# Nanobody replacements against a Pseudomonas DUF3850 protein

The target, a DUF3850 domain-containing protein from Pseudomonas: MRKFKLKFKYDADDMNPKTLETDRSIKVGDAVELEDGFWYGVMEIRILKRDIQLILSKSSQDAEEAKLVMMQLLSD

The starting nanobody: QVQLVESGGGLVQAGASLRLSCAASGSIFSSNIKAMGWYRQAPGKQRELVAAIINRSGATNYADSVKGRFTISRDRAKNMVYLQMNSLKPEDTAVYYCNFKIRDSVDVTSSWGQGTQVTVSS

Predicted starting complex, target first:
């Protein structure tokens, strides 16, 4: 199990999940499902001194939508 | 349109308990509610998050000043959120606002209640 810190580029909110624990390998461009039941594109992975941080895109209903929404936001 | 109605506030003495409730009116599916919670604002201070609960998982988060005294819960079937406030202190005096984070298509919006006054006398 790996633990990731989360940062929301578009949907930042005090109530968002703070971390993700998973045994998946995560890379930029992947989509991840969080505790809120929504999917988020991984826009960036930052290696911090004591943490690994995922920079997340907008929430979506499934993995394919999350990837498409993220790609659209990046091209804007 | 979602409207939120808080209830359960009032004037109590230090050490007492209160239970706040917040109900969402209007057509909303529970699956679109990401999170619910309570903020408070005392006169001359910034509004602060008191407690939050993630609707699907039930995971909770609390301000340090209320840990061990306040408990947030929700009823997913009724789209309700509750705040059980025990061992109240004068410092807890504030207007308490409930807030729902609701996903609408690809955007997340906040819905706010009008607030309910909690006053704790020494």
């Amino acid at each position: 199990m790996r633990k990731f810190k989360l940062k929301f580029k578009y949907d930042a909110d005090d109530m968002n999940p703070k971390t993700l624990e998973t045994d998946r390998s995560i890379k930029v461009g992947d989509a991840v499902e969080l505790e809120d039941g929504f999917w988020y594109g991984v826009m960036e992975i930052r290696i911090l001194k004591r943490d690994i941080q995922l920079i997340l895109s907008k929430s979506s209903q499934d993995a394919e939508e999350a990837k498409l929404v993220m790609m659209q936001l990046l091209s804007d | 349109q979602v409207q939120l109605v808080e209830s359960g506030g009032g004037l109590v003495q230090a050490g007492a308990s209160l239970r706040l409730s917040c109900a969402a009116s209007g057509s909303i599916f529970s699956s679109n509610i990401k999170a619910m919670g309570w903020y408070r604002q005392a006169p001359g201070k910034q509004r602060e998050l008191v407690a939050a609960i993630i609707n699907r998982s039930g995971a909770t988060n609390y301000a340090d000043s209320v840990k061990g005294r306040f408990t947030i819960s929700r009823d997913r079937a009724k789209n309700m959120v509750y705040l059980q406030m025990n061992s109240l202190k004068p410092e807890d005096t504030a207007v308490y606002y409930c807030n729902f984070k609701i996903r609408d298509s690809v955007d997340v919006t906040s819905s706010w209640g009008q607030g309910t006054q909690v006053t704790v006398s020494s």

The site combines target loops bearing Asp13, Asp14, Met15, Glu35, Asp36 and Ser59 with the strand residues Phe38 and Tyr40. The binder meets it with its three variable loops (CDR1 to CDR3) and part of its framework. All structures and changes in binding here come from computation, not measurement.

Every replacement is made in the binder, starting from the working design, meaning the best so far. Numbering is sequential along each chain and follows no antibody scheme.

## Design 1: Lys34Glu

Which bin does Lys34Glu belong in: stronger binder, weaker binder or no change?

Result: Weaker binder, by a large predicted margin. In CDR1, Lys34 forms a salt bridge with target Asp36, hydrogen-bonds to target Tyr40 and rests against target Phe38. The variant cannot be placed reliably, but glutamate would plausibly repel the aspartate that lysine attracts.

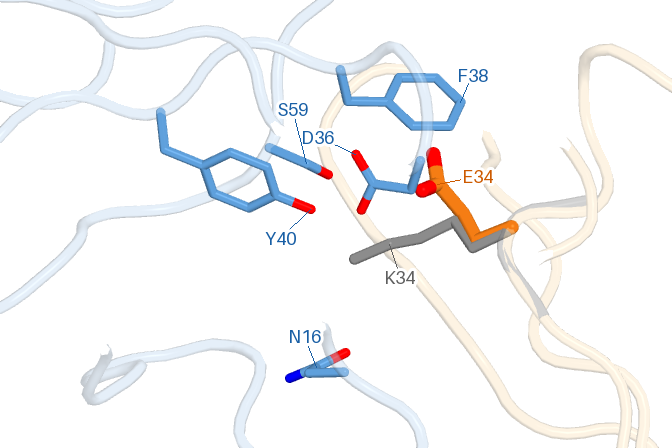
Lys34Glu is overlaid on the earlier pose near target Asp36, Phe38 and Tyr40, with the old side chain gray, the new one orange and target residues blue. Here and below, any dashes link polar atoms that lie close in one sampled model; only those that persist from model to model count as bonds in the text.

## Design 2: Arg103Lys

Would Arg103Lys count as an affinity-maturing change?

Result: Yes, it is predicted to mature affinity, and it joins the working design. In CDR3, lysine keeps arginine's contact with target Phe38 and its hydrogen bonds to the side chain and backbone of target Ser59. It gives up target Ser60, Gln61 and a salt bridge with Glu65, while binder Val108 gains contact with target Asp11. That salt bridge seems dispensable, and the smaller lysine may let the loop settle better.

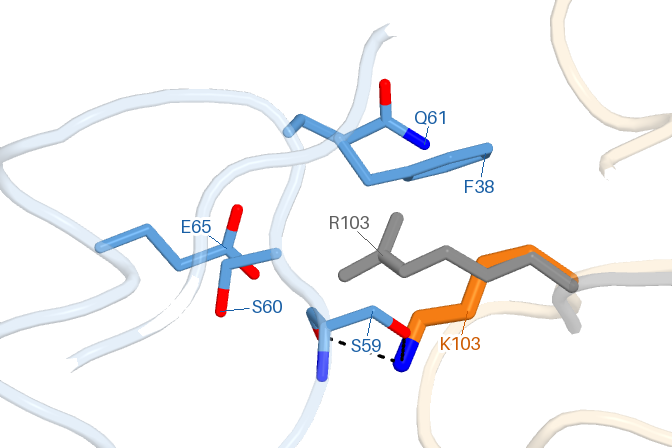
Arg103Lys is shown with target Phe38, Ser59, Ser60, Gln61 and Glu65.

## Design 3: Ser31Ile

Is the Ser31Ile variant worse at binding than the working design?

Result: No, they are comparable in the prediction, and serine stays. Either side chain at this CDR1 position only grazes target Phe38, so the added hydrophobic surface apparently finds little to cover.

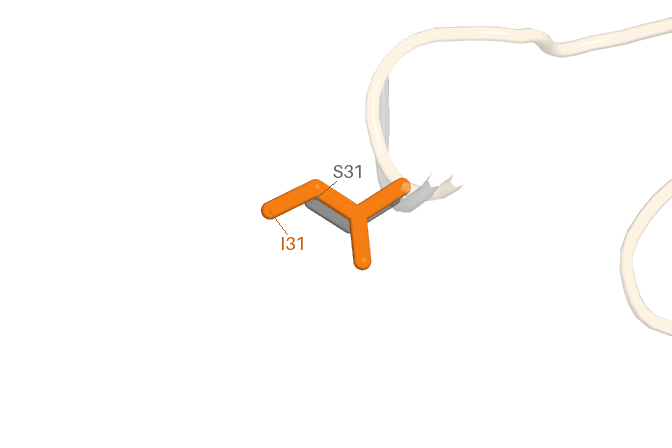
Ser31Ile is shown with no target residue near enough to draw.

## Design 4: Lys34Ser

Is the Lys34Ser variant a weaker or stronger partner for the target?

Result: Much weaker, as modelled, so lysine stays. No dependable complex emerges. Serine is probably too short to reach target Asp36 and Tyr40, and because it is neutral, the loss suggests that repulsion alone does not account for this position's sensitivity.

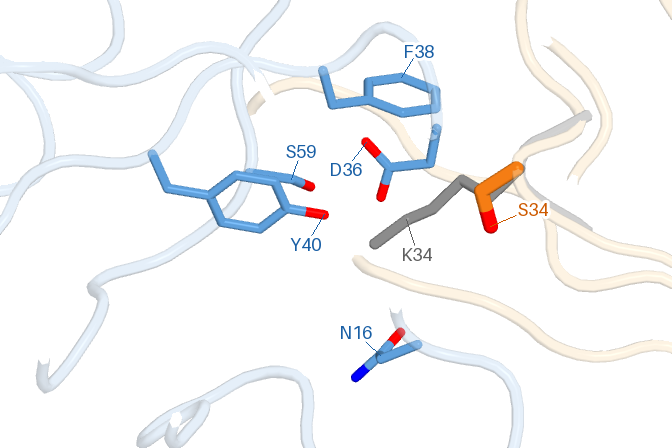
Lys34Ser is shown with target Asp36, Phe38 and Tyr40.

## Design 5: Gly37Met and Asn61Lys

After Gly37Met and Asn61Lys, does the nanobody bind more or less avidly?

Result: Far less avidly, the prediction says, and both are dropped. Beforehand, binder Gly37 in CDR1 just brushes target Met15, as Asn61 in CDR2 does target Lys18. The new arrangement is uncertain. Methionine could crowd the target's methionine, or lysine could repel the target's lysine, and this design cannot separate the two.

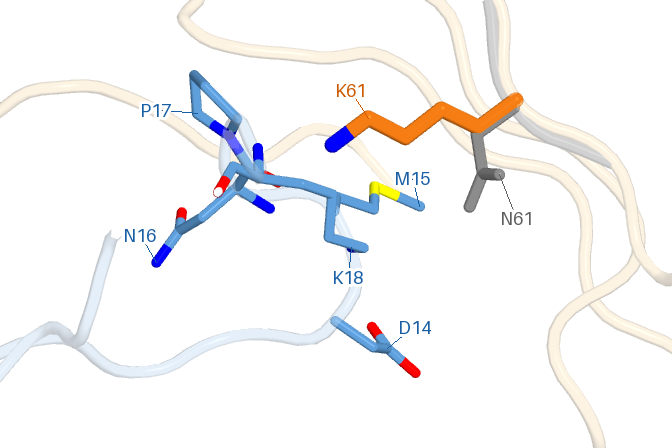
Asn61Lys is overlaid on the earlier pose near target Asp14 through Lys18.

## Design 6: Lys34Leu

Does Lys34Leu sort as a stronger binder, a weaker binder or no change?

Result: A much weaker binder is predicted, and lysine again stays. Leucine offers hydrocarbon for target Phe38, but it cannot replace the bonds to target Asp36 and Tyr40. Although the variant has no trustworthy placement, the losses with glutamate, serine and leucine together point to a need for lysine's charged tip.

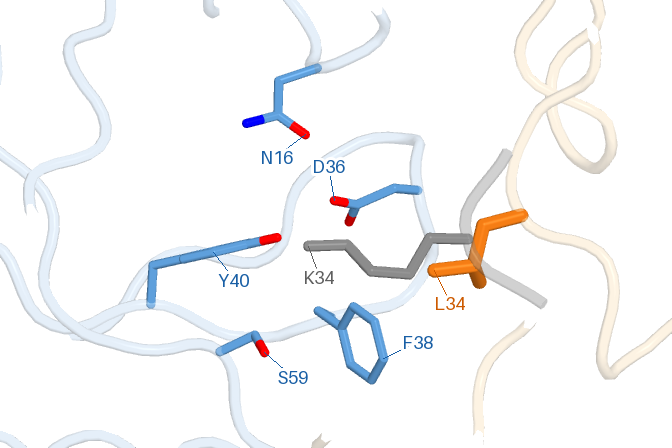
Lys34Leu is shown with target Asp36, Phe38 and Tyr40.

## Design 7: Ser57Tyr

Would Ser57Tyr be considered affinity-maturing?

Result: No, it erodes predicted affinity and is set aside. Ser57 in CDR2 lies against target Glu35. A bulky ring may not fit beside that acid, though the variant's position on the target is too uncertain to confirm this.

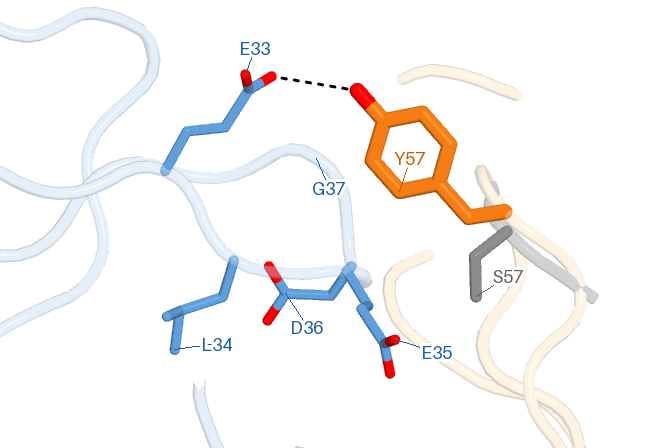
Ser57Tyr is shown with target Glu33 through Gly37.

## Design 8: Phe29Ser and Ala59Gly

Is the variant with Phe29Ser and Ala59Gly worse at binding than the working design?

Result: No, it is predicted to be better, and both are carried forward. Position 29 in CDR1 has no lasting target contact either way, and position 59 in CDR2 still only skims target Glu35. Binder Ser57 gains a hydrogen bond to that glutamate, while binder Lys34 loses its packing against target Asp36. A change in loop shape may be responsible, but neither replacement can be credited alone.

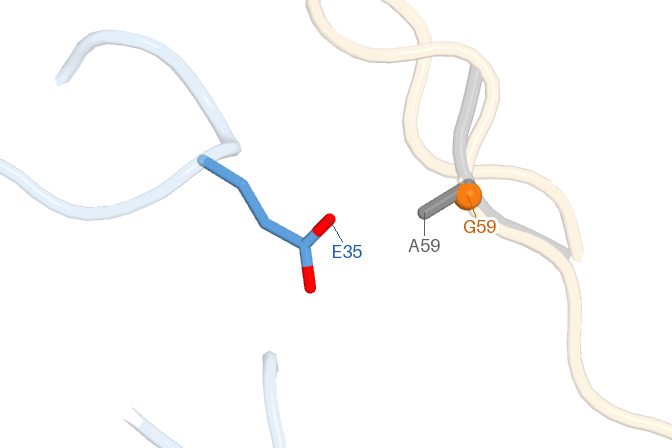
Ala59Gly is shown with target Glu35.

## Design 9: Lys101Ile

Does Lys101Ile make a weaker or stronger partner for the target?

Result: Far weaker, by the computation, so it is not kept. Lys101 in CDR3 lies along target Met15 and forms a salt bridge with target Asp13. The variant finds no convincing bound position, and branched, uncharged isoleucine presumably cannot do both jobs.

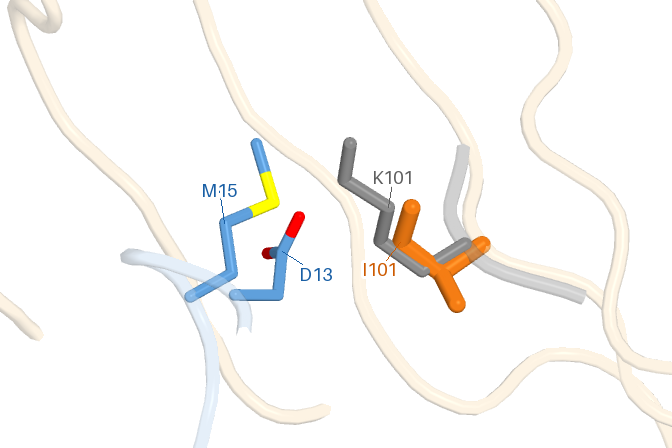
Lys101Ile is overlaid on the earlier pose near target Asp13 and Met15.

## Design 10: Gly37Arg and Arg56Lys

With Gly37Arg and Arg56Lys, is the target bound more or less avidly?

Result: Much less avidly in the model, and neither is retained. Arg56 in CDR2 contacts the target's Asp36 and Gly37, and lysine at least preserves its charge. The more drastic change puts arginine at the binder's own Gly37, beside target Met15. Crowding there is a reasonable suspicion, but the paired replacements and an unresolved complex leave it open.

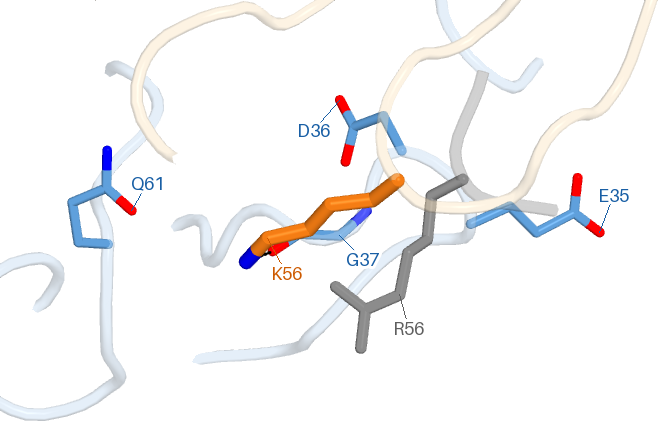
Arg56Lys is shown with target Glu35, Asp36, Gly37 and Gln61.

## Design 11: Asn32Ser and Gly37Phe

Which bin takes Asn32Ser with Gly37Phe: stronger, weaker or unchanged?

Result: Weaker, with a large predicted loss, and both are discarded. Asn32 in CDR1 has only glancing contact with target Phe38 and Gln61, and the variant's contacts cannot be read reliably. Bulk at binder position 37 is again a suspect, though not isolated.

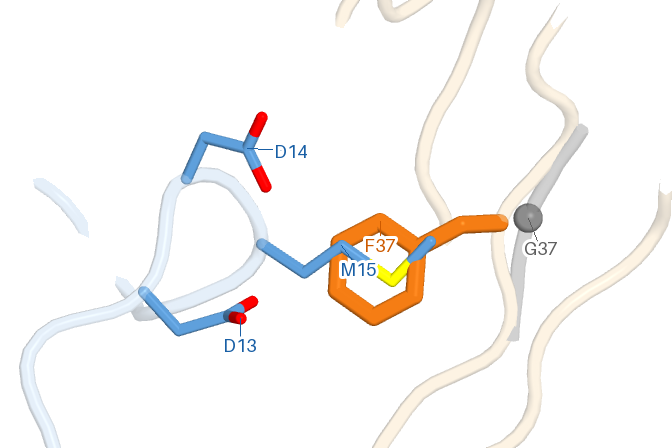
Gly37Phe is overlaid on the earlier pose near target Asp13, Asp14 and Met15.

## Design 12: Ser110Arg

Is Ser110Arg an affinity-maturing change?

Result: No, predicted affinity stays about flat, and serine remains. Ser110 in CDR3 makes no consistent contact, whereas arginine forms a salt bridge with target Asp13. Binder Lys34 and Lys101 gain hydrogen bonds, to target Ser59 and the Asp11 backbone respectively, but binder Leu49 and Lys101 lose contact with target Met15. The polar gains may be offset by the lost packing.

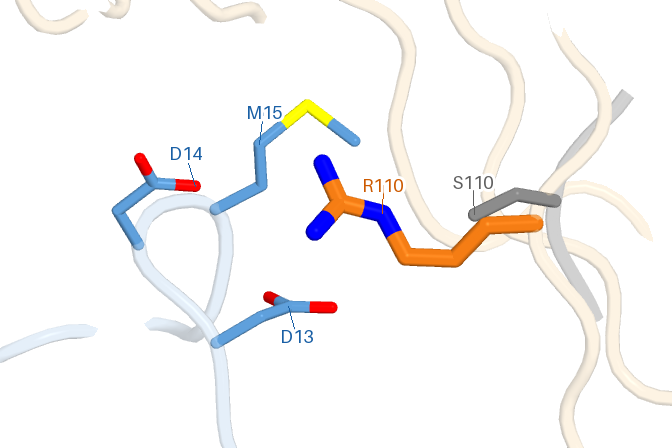
Ser110Arg is shown with target Asp13, Asp14 and Met15.

## Design 13: Gly37Ser

Does the Gly37Ser variant bind worse than the working design?

Result: Yes, it is predicted to be far worse, so glycine stays. Here binder position 37 changes alone, and even a small polar side chain leaves no well-defined complex. Glycine may provide room for target Met15, or permit a backbone shape that other residues resist.

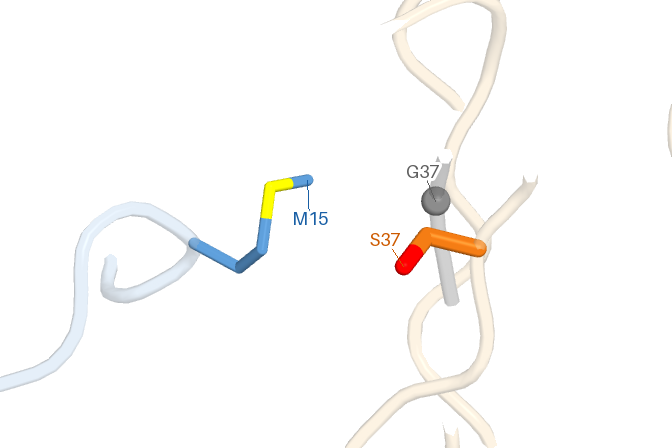
Gly37Ser is shown with target Met15.

## Design 14: Ile54Tyr

Is the Ile54Tyr variant a weaker or stronger partner?

Result: Stronger, as computed, and it becomes the working design. In CDR2, tyrosine keeps isoleucine's contacts with target Pro17, Glu35 and Asp36 and adds a hydrogen bond to the target's Met15 backbone. A ring that packs and a hydroxyl that bonds seem well suited to this partly polar patch.

The neighbours adjust too. Binder Arg56 leaves target Asp36, meets target Phe38 and hydrogen-bonds to the target's Gly37 backbone and Gln61. Binder Ser57 loses its packing and side-chain hydrogen bond with target Glu35.

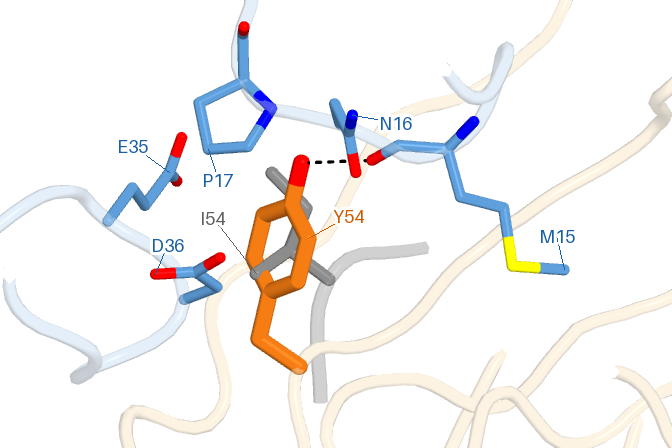
Ile54Tyr is shown with target Met15, Pro17, Glu35 and Asp36.

## Design 15: Gly37Ala

After Gly37Ala, does the binder hold the target more or less avidly?

Result: Far less avidly, it seems from the model, and glycine is kept. Alanine makes fuller contact with target Met15, but framework Tyr39 loses target Asp14 and Met15, and framework Leu49 also loses that aspartate. One methyl group appears enough to unseat this target loop, which fits the losses with larger residues.

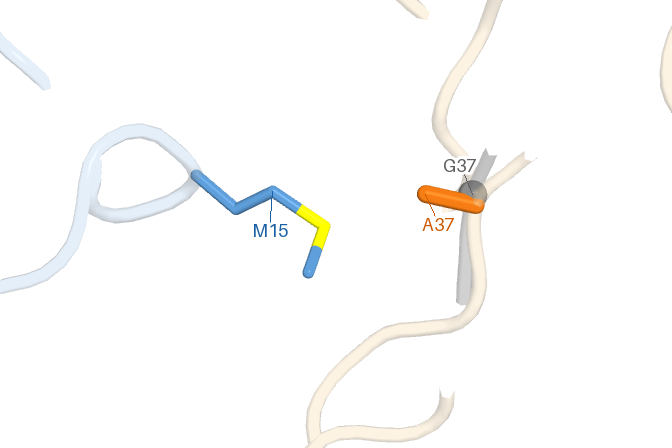
Gly37Ala is shown with target Met15.

## Design 16: Ala52Gly and Val106Ile

Do Ala52Gly and Val106Ile together sort as stronger, weaker or no change?

Result: No real change is predicted, and neither is adopted. Removing the methyl at position 52 in CDR2 loosens contact with target Met15, while the longer isoleucine in CDR3 reaches target Lys58, which valine hardly meets. Binder Leu49 loses target Asp14, and binder Asn99 loses target Met15. The effects may cancel, or each may be small.

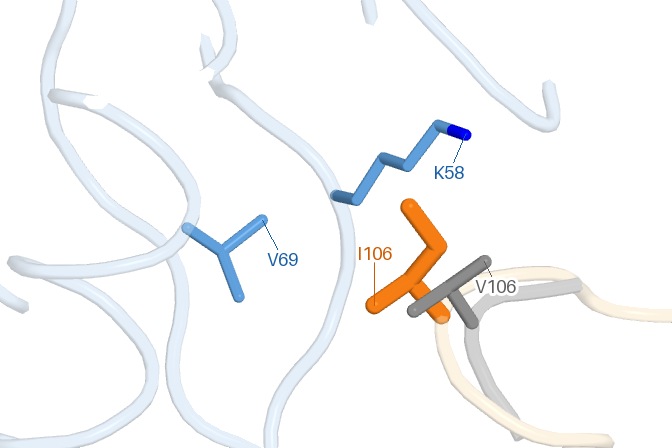
Val106Ile is shown with target Lys58 and Val69.

## Design 17: Tyr54Arg and Ser110Thr

Would Tyr54Arg with Ser110Thr mature affinity?

Result: No, the pair sharply erodes predicted affinity and is dropped. Arginine hydrogen-bonds to the target backbone at Met15 and Asn16 and still meets target Asp36, but it lacks tyrosine's packing against target Pro17 and Glu35. Threonine loses only a faint contact with target Asp13. The missing ring is the likelier cause, though it is not tested alone.

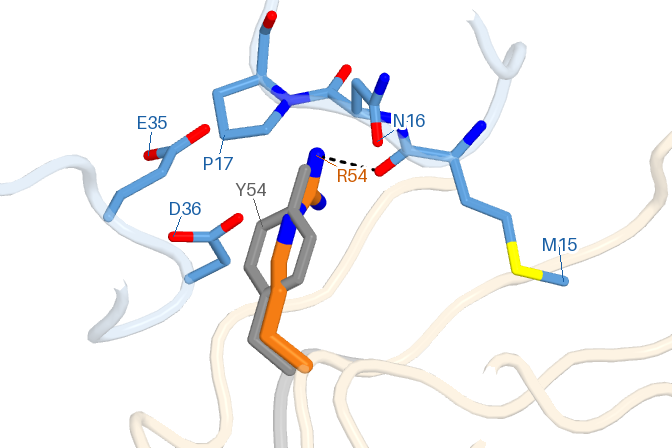
Tyr54Arg is shown with target Met15, Asn16, Pro17, Glu35 and Asp36.

## Design 18: Ile33Leu and Gly37Arg

Is the variant with Ile33Leu and Gly37Arg worse at binding than the working design?

Result: Yes, far worse in the prediction, and neither is kept. Position 33 in CDR1 only grazes target Phe38 either way. Arg37 forms salt bridges with target Asp13 and Asp14 and presses on target Met15, while binder Ser31 and Arg56 gain hydrogen bonds to target Gln61. However, binder Ala35 and Tyr39 lose the methionine, and Tyr39 also loses target Asp14. The new bonds apparently cannot repay the disturbed packing.

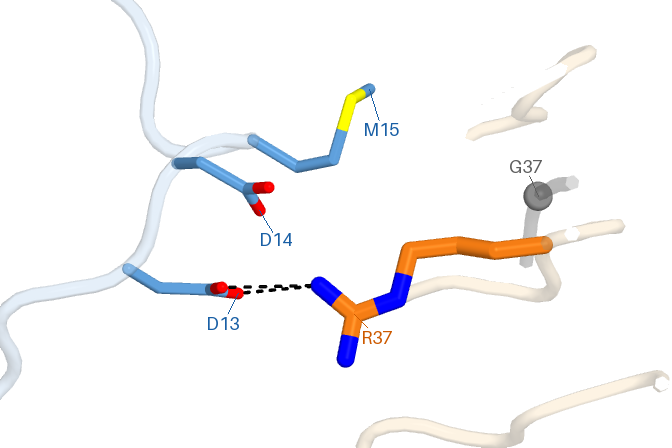
Gly37Arg is shown with target Asp13, Asp14 and Met15.

## Design 19: Lys101Tyr

Is the Lys101Tyr variant a weaker or stronger partner for the target?

Result: Much weaker, as predicted, so lysine stays. Tyrosine still touches target Asp13 and Met15 but forms no salt bridge. Binder Lys34 gains a hydrogen bond to target Asn16, and binder Leu49 and Asn99 lose the same contacts as in design 16, where there is no net cost. The missing charge is therefore the likelier explanation, as with isoleucine.

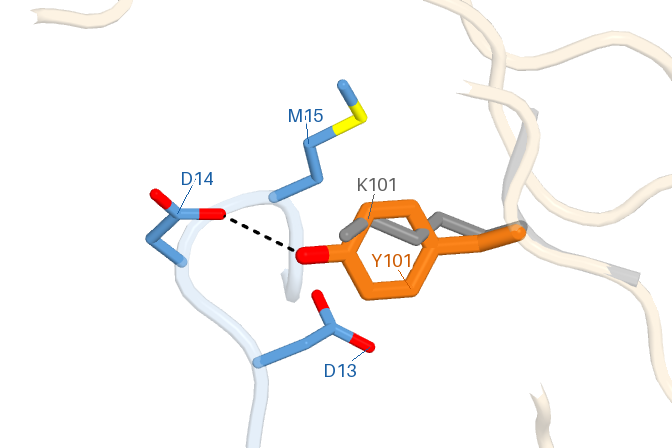
Lys101Tyr is shown with target Asp13, Asp14 and Met15.

## The resulting design

The best design overall: QVQLVESGGGLVQAGASLRLSCAASGSISSSNIKAMGWYRQAPGKQRELVAAIYNRSGGTNYADSVKGRFTISRDRAKNMVYLQMNSLKPEDTAVYYCNFKIKDSVDVTSSWGQGTQVTVSS

It carries Phe29Ser, Ile54Tyr, Ala59Gly and Arg103Lys. It is predicted to bind far better than the starting nanobody, with moderate confidence in the modelled interface.

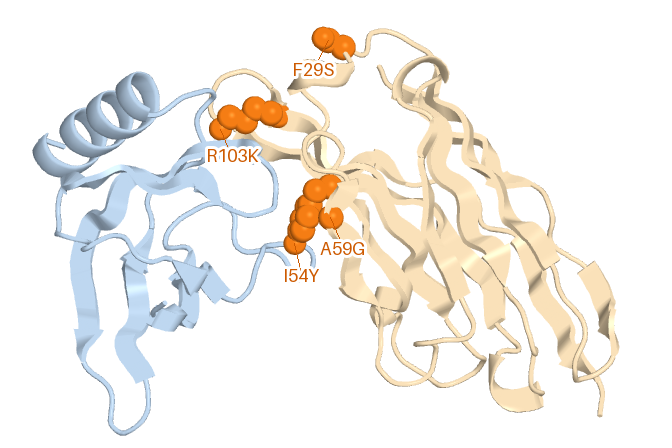
The whole final complex is shown with the target pale blue, the binder pale orange and side chains that differ from the start as orange spheres.

## What does this target want from a binder?

The predictions favor a snug seat for target Met15, lined by binder Ala35, Tyr39, Leu49, Ala52, Asn99 and Lys101, with glycine at binder position 37 leaving room. They favor lysines at binder positions 34 and 101, paired with target Asp36 and Asp13 respectively. Tyrosine is preferred at binder position 54, covering target Pro17 while bonding to the nearby backbone, and lysine at 103, beside target Phe38 and Ser59. Binder Ser29 and Gly59 are supported only as a pair.

The predictions argue against adding a side chain at binder position 37, removing the positive charge at 34 or 101, placing tyrosine at 57, and probably giving up the ring at 54. Extra salt bridges bring no predicted gain in the designs where packing around target Met15 is lost along the way.